Biochemist: The target is a GDSL esterase/lipase from Prunus: MSSCDISKILLNYYCTAQLSYLQDFAVVTKFIIKQLAVDLERIYGLGVGKIAVTAIGPLGCLPRMTSFLSYQNCSEVANLVSIFHNQILRQKVEELNKETKKSSFVILDLYNASLSAIMLPKHHQGYSTLQINPLKPCCVGVSNEYSCGSVDESGAKKYTVCDKPKLSFFWDTIHPSQNGWHEVYSAIKSSLRQLYL

The starting nanobody, numbered sequentially along the chain: QVQLAESGGGLVQPGGSLRLSCSASGGTFIIDAVGWYRQAPGKQRELVASIYLSSSGITNYADSVKGRFTISRDNVEKRVYLEMNNLKPEDTAVYYCNALVFFVDYWGQGTQVTVSS

Structural biologist: Every structure and binding effect here is a model's prediction, so experiments might show something different.

Biochemist: The first mutant carries p.Ile30Tyr in CDR1 and p.Phe102Ser in CDR3. Ile30 grazes target Ser20 and Val77, while Phe102 rests against target Val77 and Val81. Does it hold the target more tightly?

Structural biologist: Seemingly not; its predicted grip loosens. It has no reliable placement, so its contacts are unknown. A small, polar serine probably covers those valines poorly, though the tyrosine may contribute.

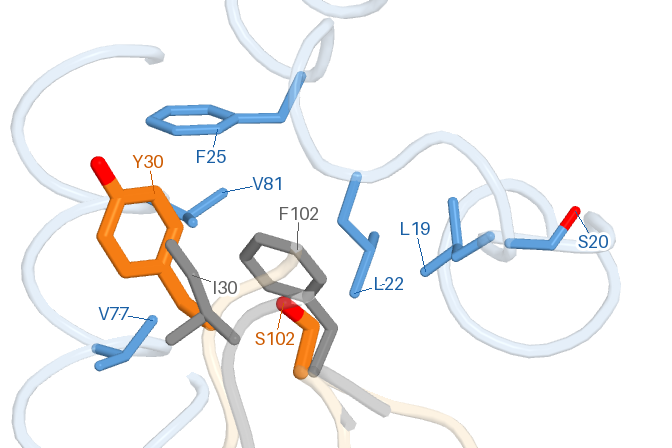
Binder p.Ile30Tyr and p.Phe102Ser near target Val77 and Val81, with old side chains gray, new ones orange and target residues blue. Here and below, any dashes link polar atoms that lie close in one sampled model; the text goes by what most predictions agree on, which may be fewer bonds.

Biochemist: Binder Asp32 in CDR1 hydrogen-bonds to target Ser75 and touches Val77; Leu100 in CDR3 meets target Met65. Would binding be better or worse after p.Asp32Ser and p.Leu100Ile?

Structural biologist: Worse, the prediction suggests, and the pose is uncertain. Serine may be too short to keep the hydrogen bond, or isoleucine's branching may fit badly.

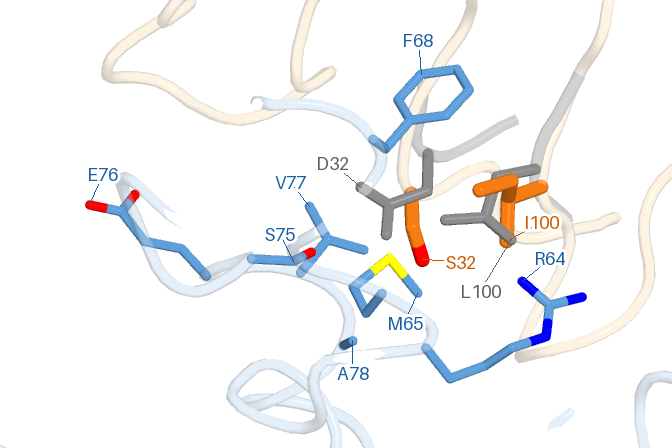
Binder p.Asp32Ser and p.Leu100Ile with target Met65, Ser75 and Val77.

Biochemist: Evaluate p.Asp32Ala with p.Phe102His, replacing the partner of target Ser75 and the ring against the target's valines: better binder, worse, or equivalent?

Structural biologist: A far worse predicted binder, without a trustworthy pose. Alanine's side chain cannot hydrogen-bond and histidine is more polar than phenylalanine, so either could be responsible.

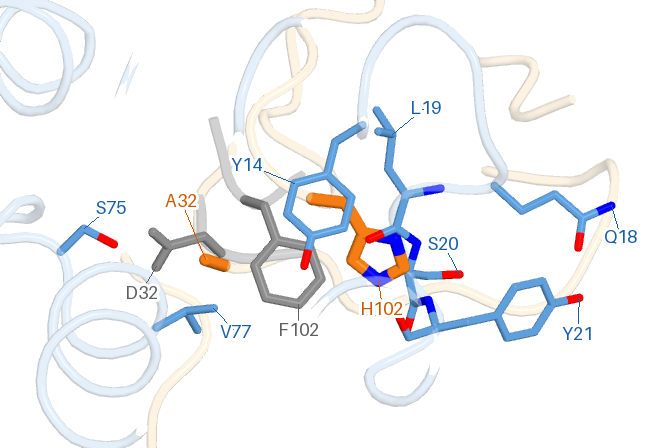
Binder p.Asp32Ala and p.Phe102His, laid onto the baseline pose, with target Tyr14, Ser75 and Val77.

Biochemist: Take p.Leu100Phe and p.Phe102Ile, where the old residues touch target Met65 and the two valines, respectively. Is the hold tighter?

Structural biologist: Seemingly not; the modelled grip stays similar, and the baseline stands. Phe100 meets target Met65 and Phe68, and Ile102 keeps the valines and adds target Leu22. Binder Gly26 gains a backbone hydrogen bond to target Tyr21. These greasy surfaces apparently accept more than one hydrophobic arrangement.

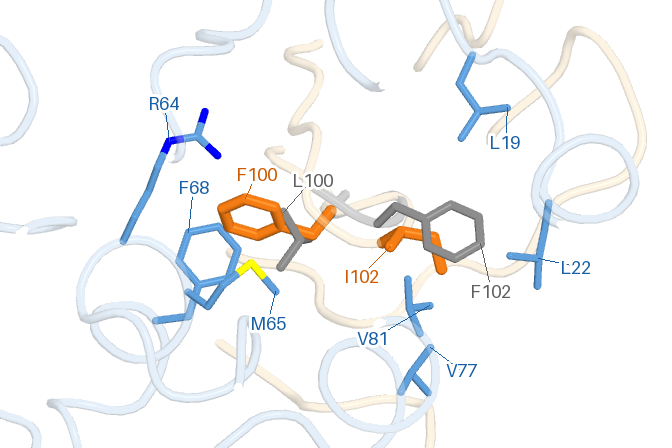
Binder p.Leu100Phe and p.Phe102Ile with target Leu22, Met65, Phe68, Val77 and Val81.

Biochemist: Binder Ser56 in CDR2 brushes target Glu76, and Phe103 in CDR3 sits among target Leu11, Tyr14, Leu59, Met65 and Ala78. Better or worse after p.Ser56Gln and p.Phe103Tyr?

Structural biologist: Worse, according to the model, which cannot place it with confidence. Burying a hydroxyl in such nonpolar surroundings could be costly, although the glutamine is not ruled out.

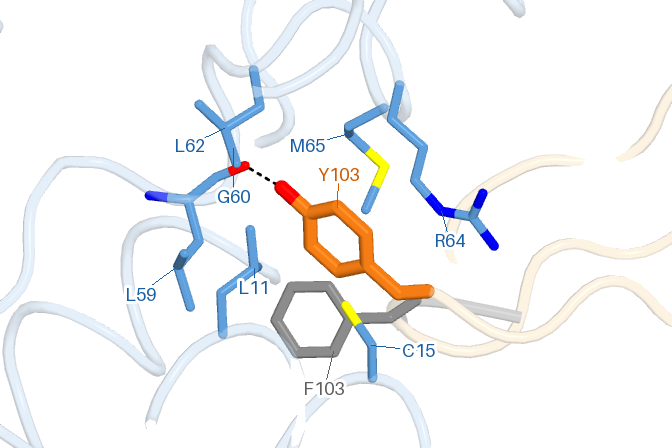
Binder p.Phe103Tyr with target Leu11, Leu59 and Met65.

Biochemist: In CDR2, Tyr52 lies along target Leu69, Asn73, Cys74 and Ser75, hydrogen-bonding to the backbone of Asn73 and Ser75. Binder Ile58 also touches Asn73. How do you rate p.Tyr52Glu with p.Ile58Leu?

Structural biologist: A worse binder in the prediction, with an unresolved pose. Glutamate loses the ring and cannot donate hydrogen bonds to backbone carbonyls, which may matter more than the conservative leucine replacement.

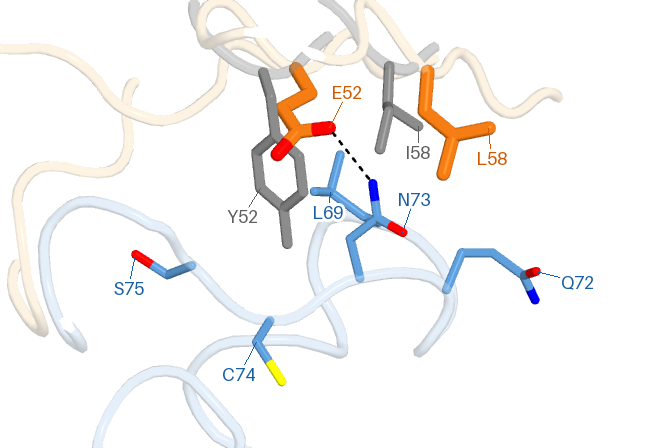
Binder p.Tyr52Glu and p.Ile58Leu with target Leu69, Asn73, Cys74 and Ser75.

Biochemist: Does p.Tyr52His with p.Phe103Leu grip more tightly? That changes the binder's rings at the target's Asn73 loop and at its Leu59 patch.

Structural biologist: Seemingly not; the computed grip weakens and no dependable pose emerges. Both side chains shrink, so histidine may fall short of the loop or leucine may underfill the patch.

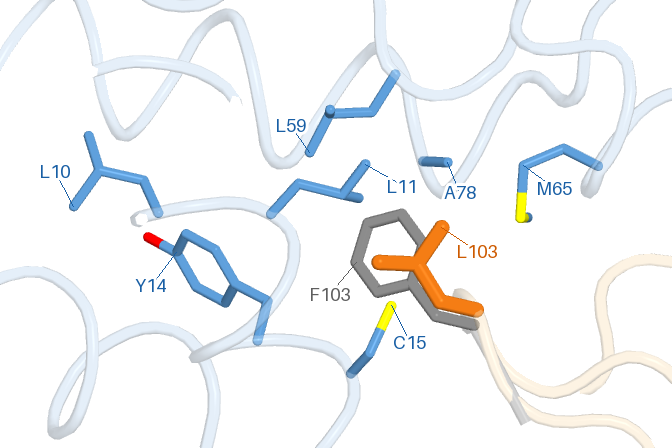
Binder p.Phe103Leu with target Leu11, Tyr14, Leu59 and Met65.

Biochemist: Thr28 in CDR1 leans on target Tyr21, and Ser54 in CDR2 hydrogen-bonds to target Glu76. Would p.Thr28Tyr and p.Ser54Asn bind better or worse?

Structural biologist: Much worse, the model indicates, leaving the placement in doubt. Tyrosine might crowd the target, or asparagine might disturb the hydrogen bond.

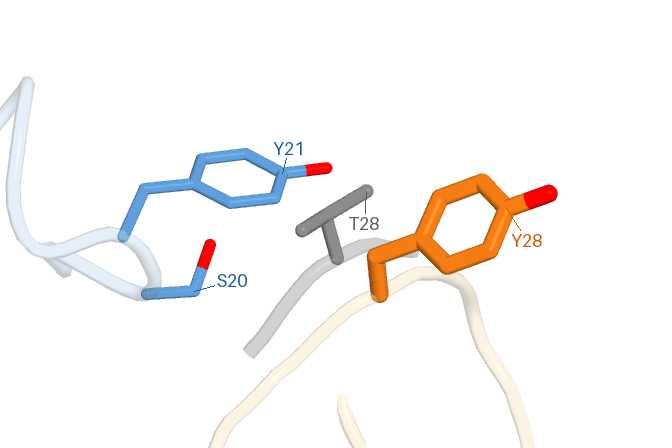
Binder p.Thr28Tyr with target Ser20 and Tyr21.

Biochemist: Evaluate p.Asp32Ala with p.Ser50Asn. Asp32 bonds to target Ser75, and Ser50 in CDR2 touches target Leu69.

Structural biologist: A far worse predicted binder, with no credible pose. Every mutant lacking Asp32 has fared badly, which suggests its hydrogen bond matters, though each carries another replacement.

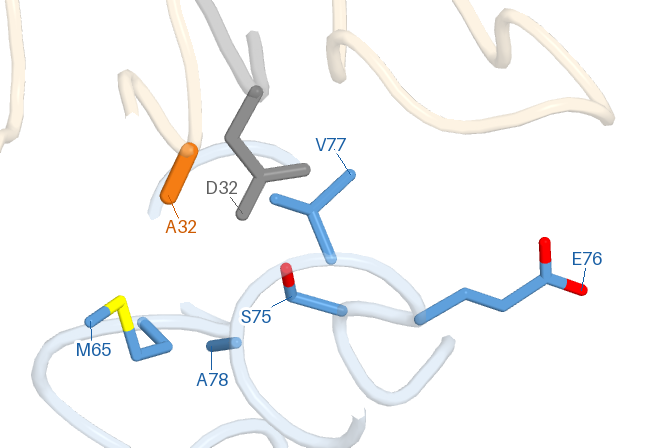
Binder p.Asp32Ala with target Ser75, Glu76 and Val77.

Biochemist: Ile31 in CDR1 has no consistent target contact, and Asn98 in CDR3 just reaches target Phe68. Does the p.Ile31Leu, p.Asn98Leu mutant hold on more tightly?

Structural biologist: Seemingly yes, in the prediction, and it becomes the baseline. Leu98 settles against target Phe68, while Leu31 still makes no regular contact. A hydrocarbon probably suits that ring better than an amide, though Leu31 could help indirectly.

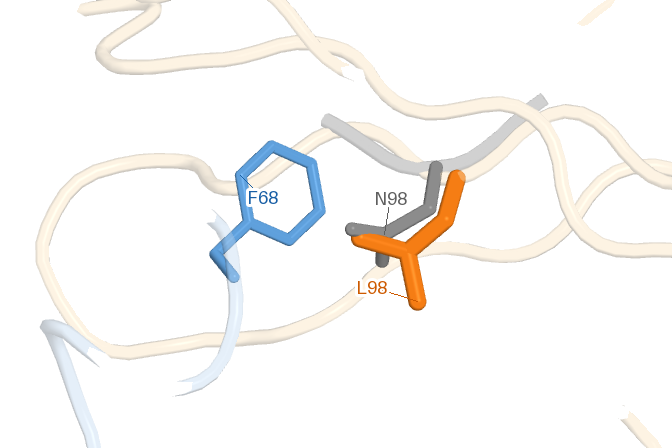
Binder p.Asn98Leu with target Phe68.

Biochemist: In this baseline, Ile30 touches target Leu22 and Leu98 touches target Phe68. Better or worse after p.Ile30Leu and p.Leu98Met?

Structural biologist: Better, as modelled, and both are carried forward. The pose shifts: Leu30 meets target Leu19, Val77 and Val81, and Met98 stays on Phe68. Binder Phe29, Tyr37 and Ile58 pick up target Leu22, Phe68 and Gln72, respectively, while Phe102 leaves target Phe25. The gain may reflect a better overall seating on hydrophobic surface.

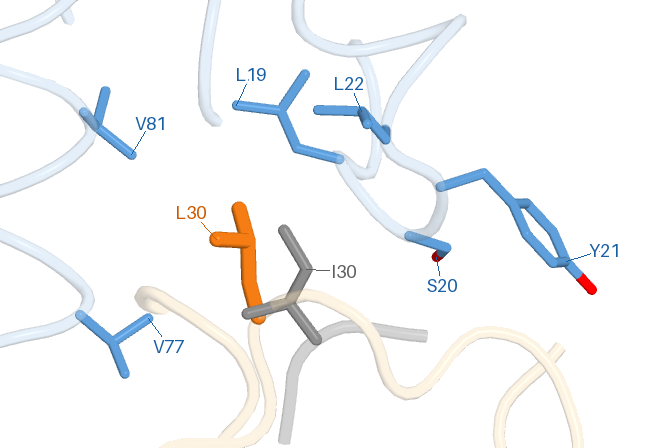
Binder p.Ile30Leu with target Leu19, Leu22, Val77 and Val81.

Biochemist: In CDR1, Gly26 skims target Tyr21 and Gly35 skims target Phe68. Is p.Gly26Thr with p.Gly35Asp better, worse, or equivalent?

Structural biologist: Far worse by prediction, and its pose is unreliable. Aspartate may force a charge against the target's Phe68 ring, and losing either glycine could strain the binder's backbone.

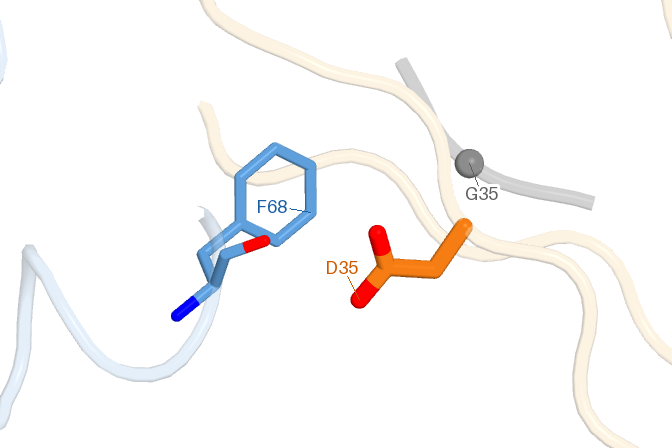
Binder p.Gly35Asp with target Phe68.

Biochemist: Binder Leu31 now grazes target Val77, and Phe102 nestles among target Tyr14, Leu59, Ala78 and Val81. Do p.Leu31Phe and p.Phe102Met tighten the hold?

Structural biologist: Seemingly not; the predicted grip loosens greatly. Phe31 finds no lasting contact. Met102 keeps target Ala78 and Val81 but trades Tyr14 and Leu59 for Phe25. Binder Phe29, Leu30 and Ile58 also lose contacts. Shape may matter as well as hydrophobicity at 102, or Phe31 may distort CDR1.

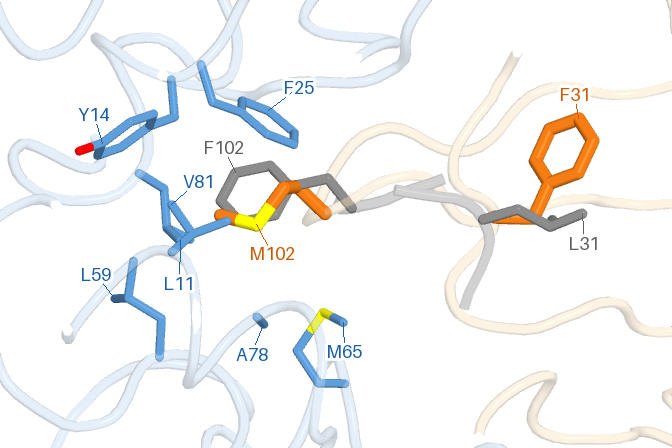
Binder p.Leu31Phe and p.Phe102Met with target Tyr14, Phe25, Leu59 and Val81.

Biochemist: Binder Thr28 lightly touches target Ser20. Its neighbor Phe29 bonds backbone to backbone with Ser20 and lies against target Tyr21, Leu22 and Phe25. Better or worse after p.Thr28Tyr and p.Phe29Trp?

Structural biologist: Much worse, the model suggests. Neither new ring keeps a stable contact. Binder Leu30 loses the target's valines and Ala33 loses target Phe68, although Phe102 gains target Phe25. The added bulk probably keeps CDR1 from seating.

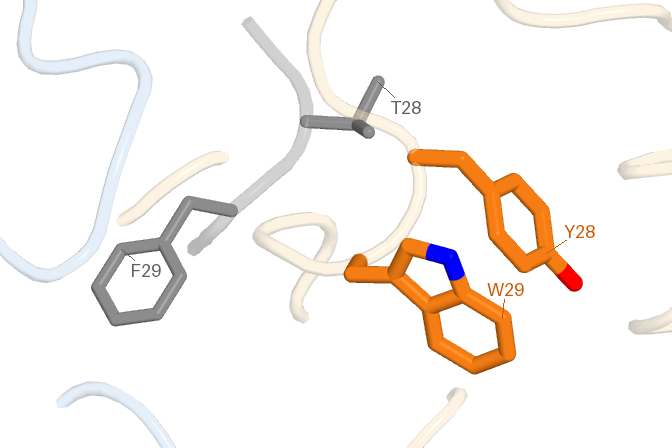
Binder p.Thr28Tyr and p.Phe29Trp, with the old binder laid onto the new pose.

Biochemist: Ala33 in CDR1 touches target Phe68. Binder Tyr52 lies on target Leu69, Asn73 and Ser75, bonding to the Asn73 backbone. Evaluate p.Ala33Thr with p.Tyr52Arg.

Structural biologist: A better predicted binder, and the new baseline. Thr33 meets target Leu69. Arg52 keeps Leu69 and Ser75 and hydrogen-bonds to the backbone of target Met65, Asn73 and Cys74, so its reach and many donor groups plausibly suit this loop. The backbone of binder Val2 now bonds to target Gln18, and those of Thr28 and Phe29 to target Leu19. Binder Asp32 and Ser50 slip off target Val77 and Phe68.

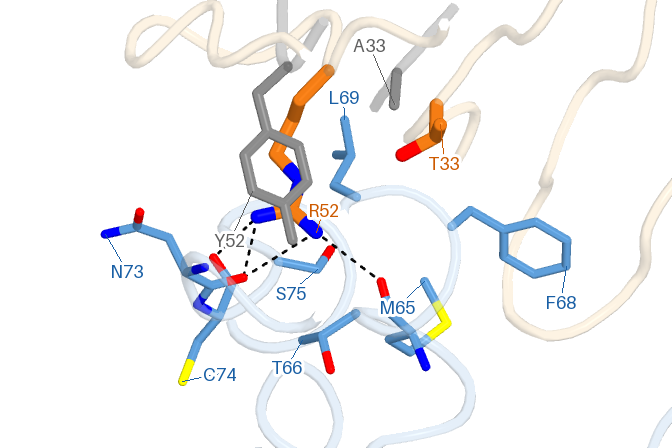
Binder p.Ala33Thr and p.Tyr52Arg with target Met65, Phe68, Leu69, Asn73 and Cys74.

Biochemist: Binder Arg52 makes those bonds to the target backbone, and Val104 in CDR3 touches target Ser3 and Cys4. Does p.Arg52Asp with p.Val104Arg hold more tightly?

Structural biologist: Seemingly not; its computed grip loosens. Arg104 keeps its neighbors and adds target Gln18, but Asp52 retains only target Leu69, and the backbone bonds to Gln18 and Leu19 disappear. A short, acidic side chain likely cannot stand in for arginine's donors.

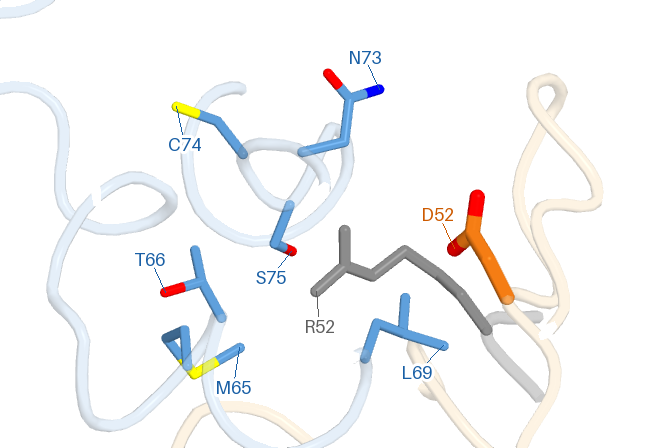
Binder p.Arg52Asp with target Met65, Leu69, Asn73 and Cys74.

Biochemist: Binder Thr33 touches target Leu69, while Val34 has no regular contact. Better or worse after p.Thr33Ala and p.Val34Met?

Structural biologist: Neither; predicted binding is similar, so the baseline stays. Ala33 returns to target Phe68, which Met34 brushes and binder Leu47 and Ser50 also meet. Arg52 gains a hydrogen bond to target Asn73, while the backbone bonds to target Gln18 and Leu19 go. Those bonds and Thr33 thus look replaceable, hinting that Arg52 drives the earlier gain, though Met34 could be compensating.

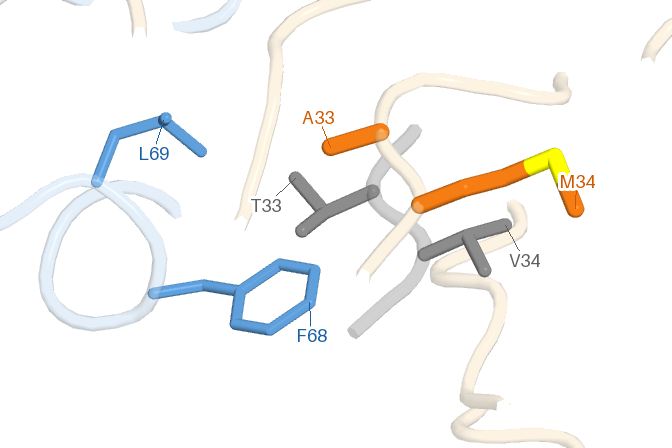
Binder p.Thr33Ala and p.Val34Met with target Phe68 and Leu69.

Biochemist: Binder Gly26 grazes target Ser20, and Arg52 bonds to the backbone of target Met65, Asn73 and Cys74. How do you rate p.Gly26Asp with p.Arg52Gly?

Structural biologist: A far worse binder, as modelled. The pose shifts, leaving Asp26 faintly touching target Tyr21 and Gly52 faintly touching target Leu69. Binder Asp32, Thr33 and Phe102 gain contacts, but the backbone bonds to target Gln18 and Leu19 vanish. Losing arginine's hydrogen bonds is a likely cause, though losing Gly26 may add to it.

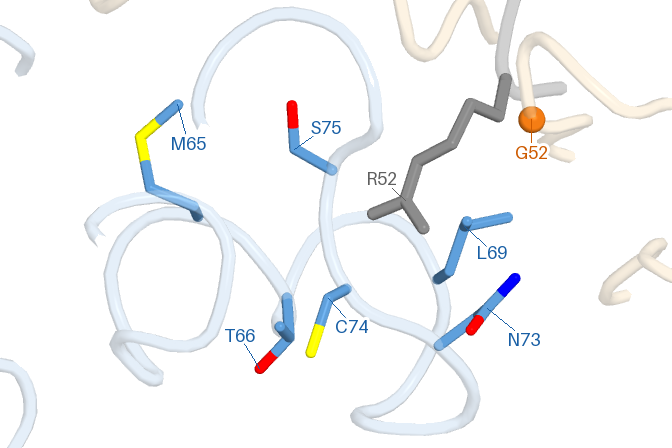
Binder p.Arg52Gly with target Met65, Leu69, Asn73 and Cys74.

Biochemist: Which design comes out best overall?

Structural biologist: The one carrying p.Ile30Leu, p.Ile31Leu, p.Ala33Thr, p.Tyr52Arg and p.Asn98Met. It is predicted to bind far better than the start, with a confidently modelled interface. Its sequence: QVQLAESGGGLVQPGGSLRLSCSASGGTFLLDTVGWYRQAPGKQRELVASIRLSSSGITNYADSVKGRFTISRDNVEKRVYLEMNNLKPEDTAVYYCMALVFFVDYWGQGTQVTVSS

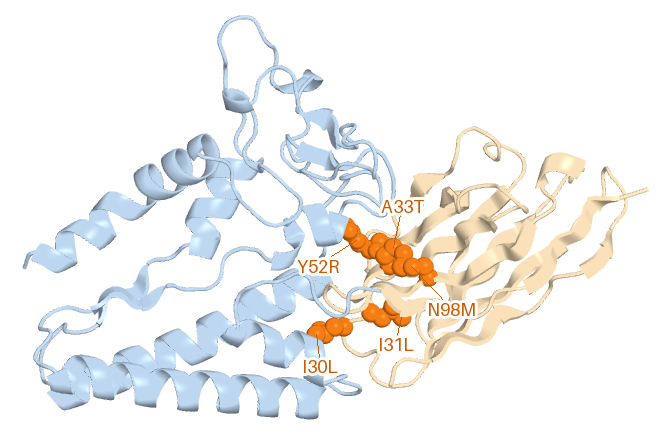
The whole final complex, with the target pale blue, the binder pale orange and side chains that differ from the start as orange spheres.

Biochemist: What does this target want from a binder?

Structural biologist: The predictions favor broad hydrophobic cover, with the caveat that replacements always come in pairs. Binder Phe29 and Leu30 cover the target's Leu19 to Phe25 stretch, with Leu30 also reaching Val77 and Val81. Nonpolar residues at binder 98 and 100 suit target Phe68 and Met65. Binder Phe102 lies among target Tyr14, Cys15, Leu59, Ala78 and Val81, and Phe103 against target Leu59, Leu62, Arg64 and Met65.

Among polar contacts, they favor a long hydrogen-bond donor at binder 52, with arginine best, and Asp32 facing target Ser75. The final model also has a salt bridge from binder Asp105 to target Arg64, which no mutant probes.

They argue against short or acidic residues at 52, polar ones at 102, replacing Asp32 or Phe103, bulkier rings at 28, 29 and 31, and giving up the glycines at 26 and 35.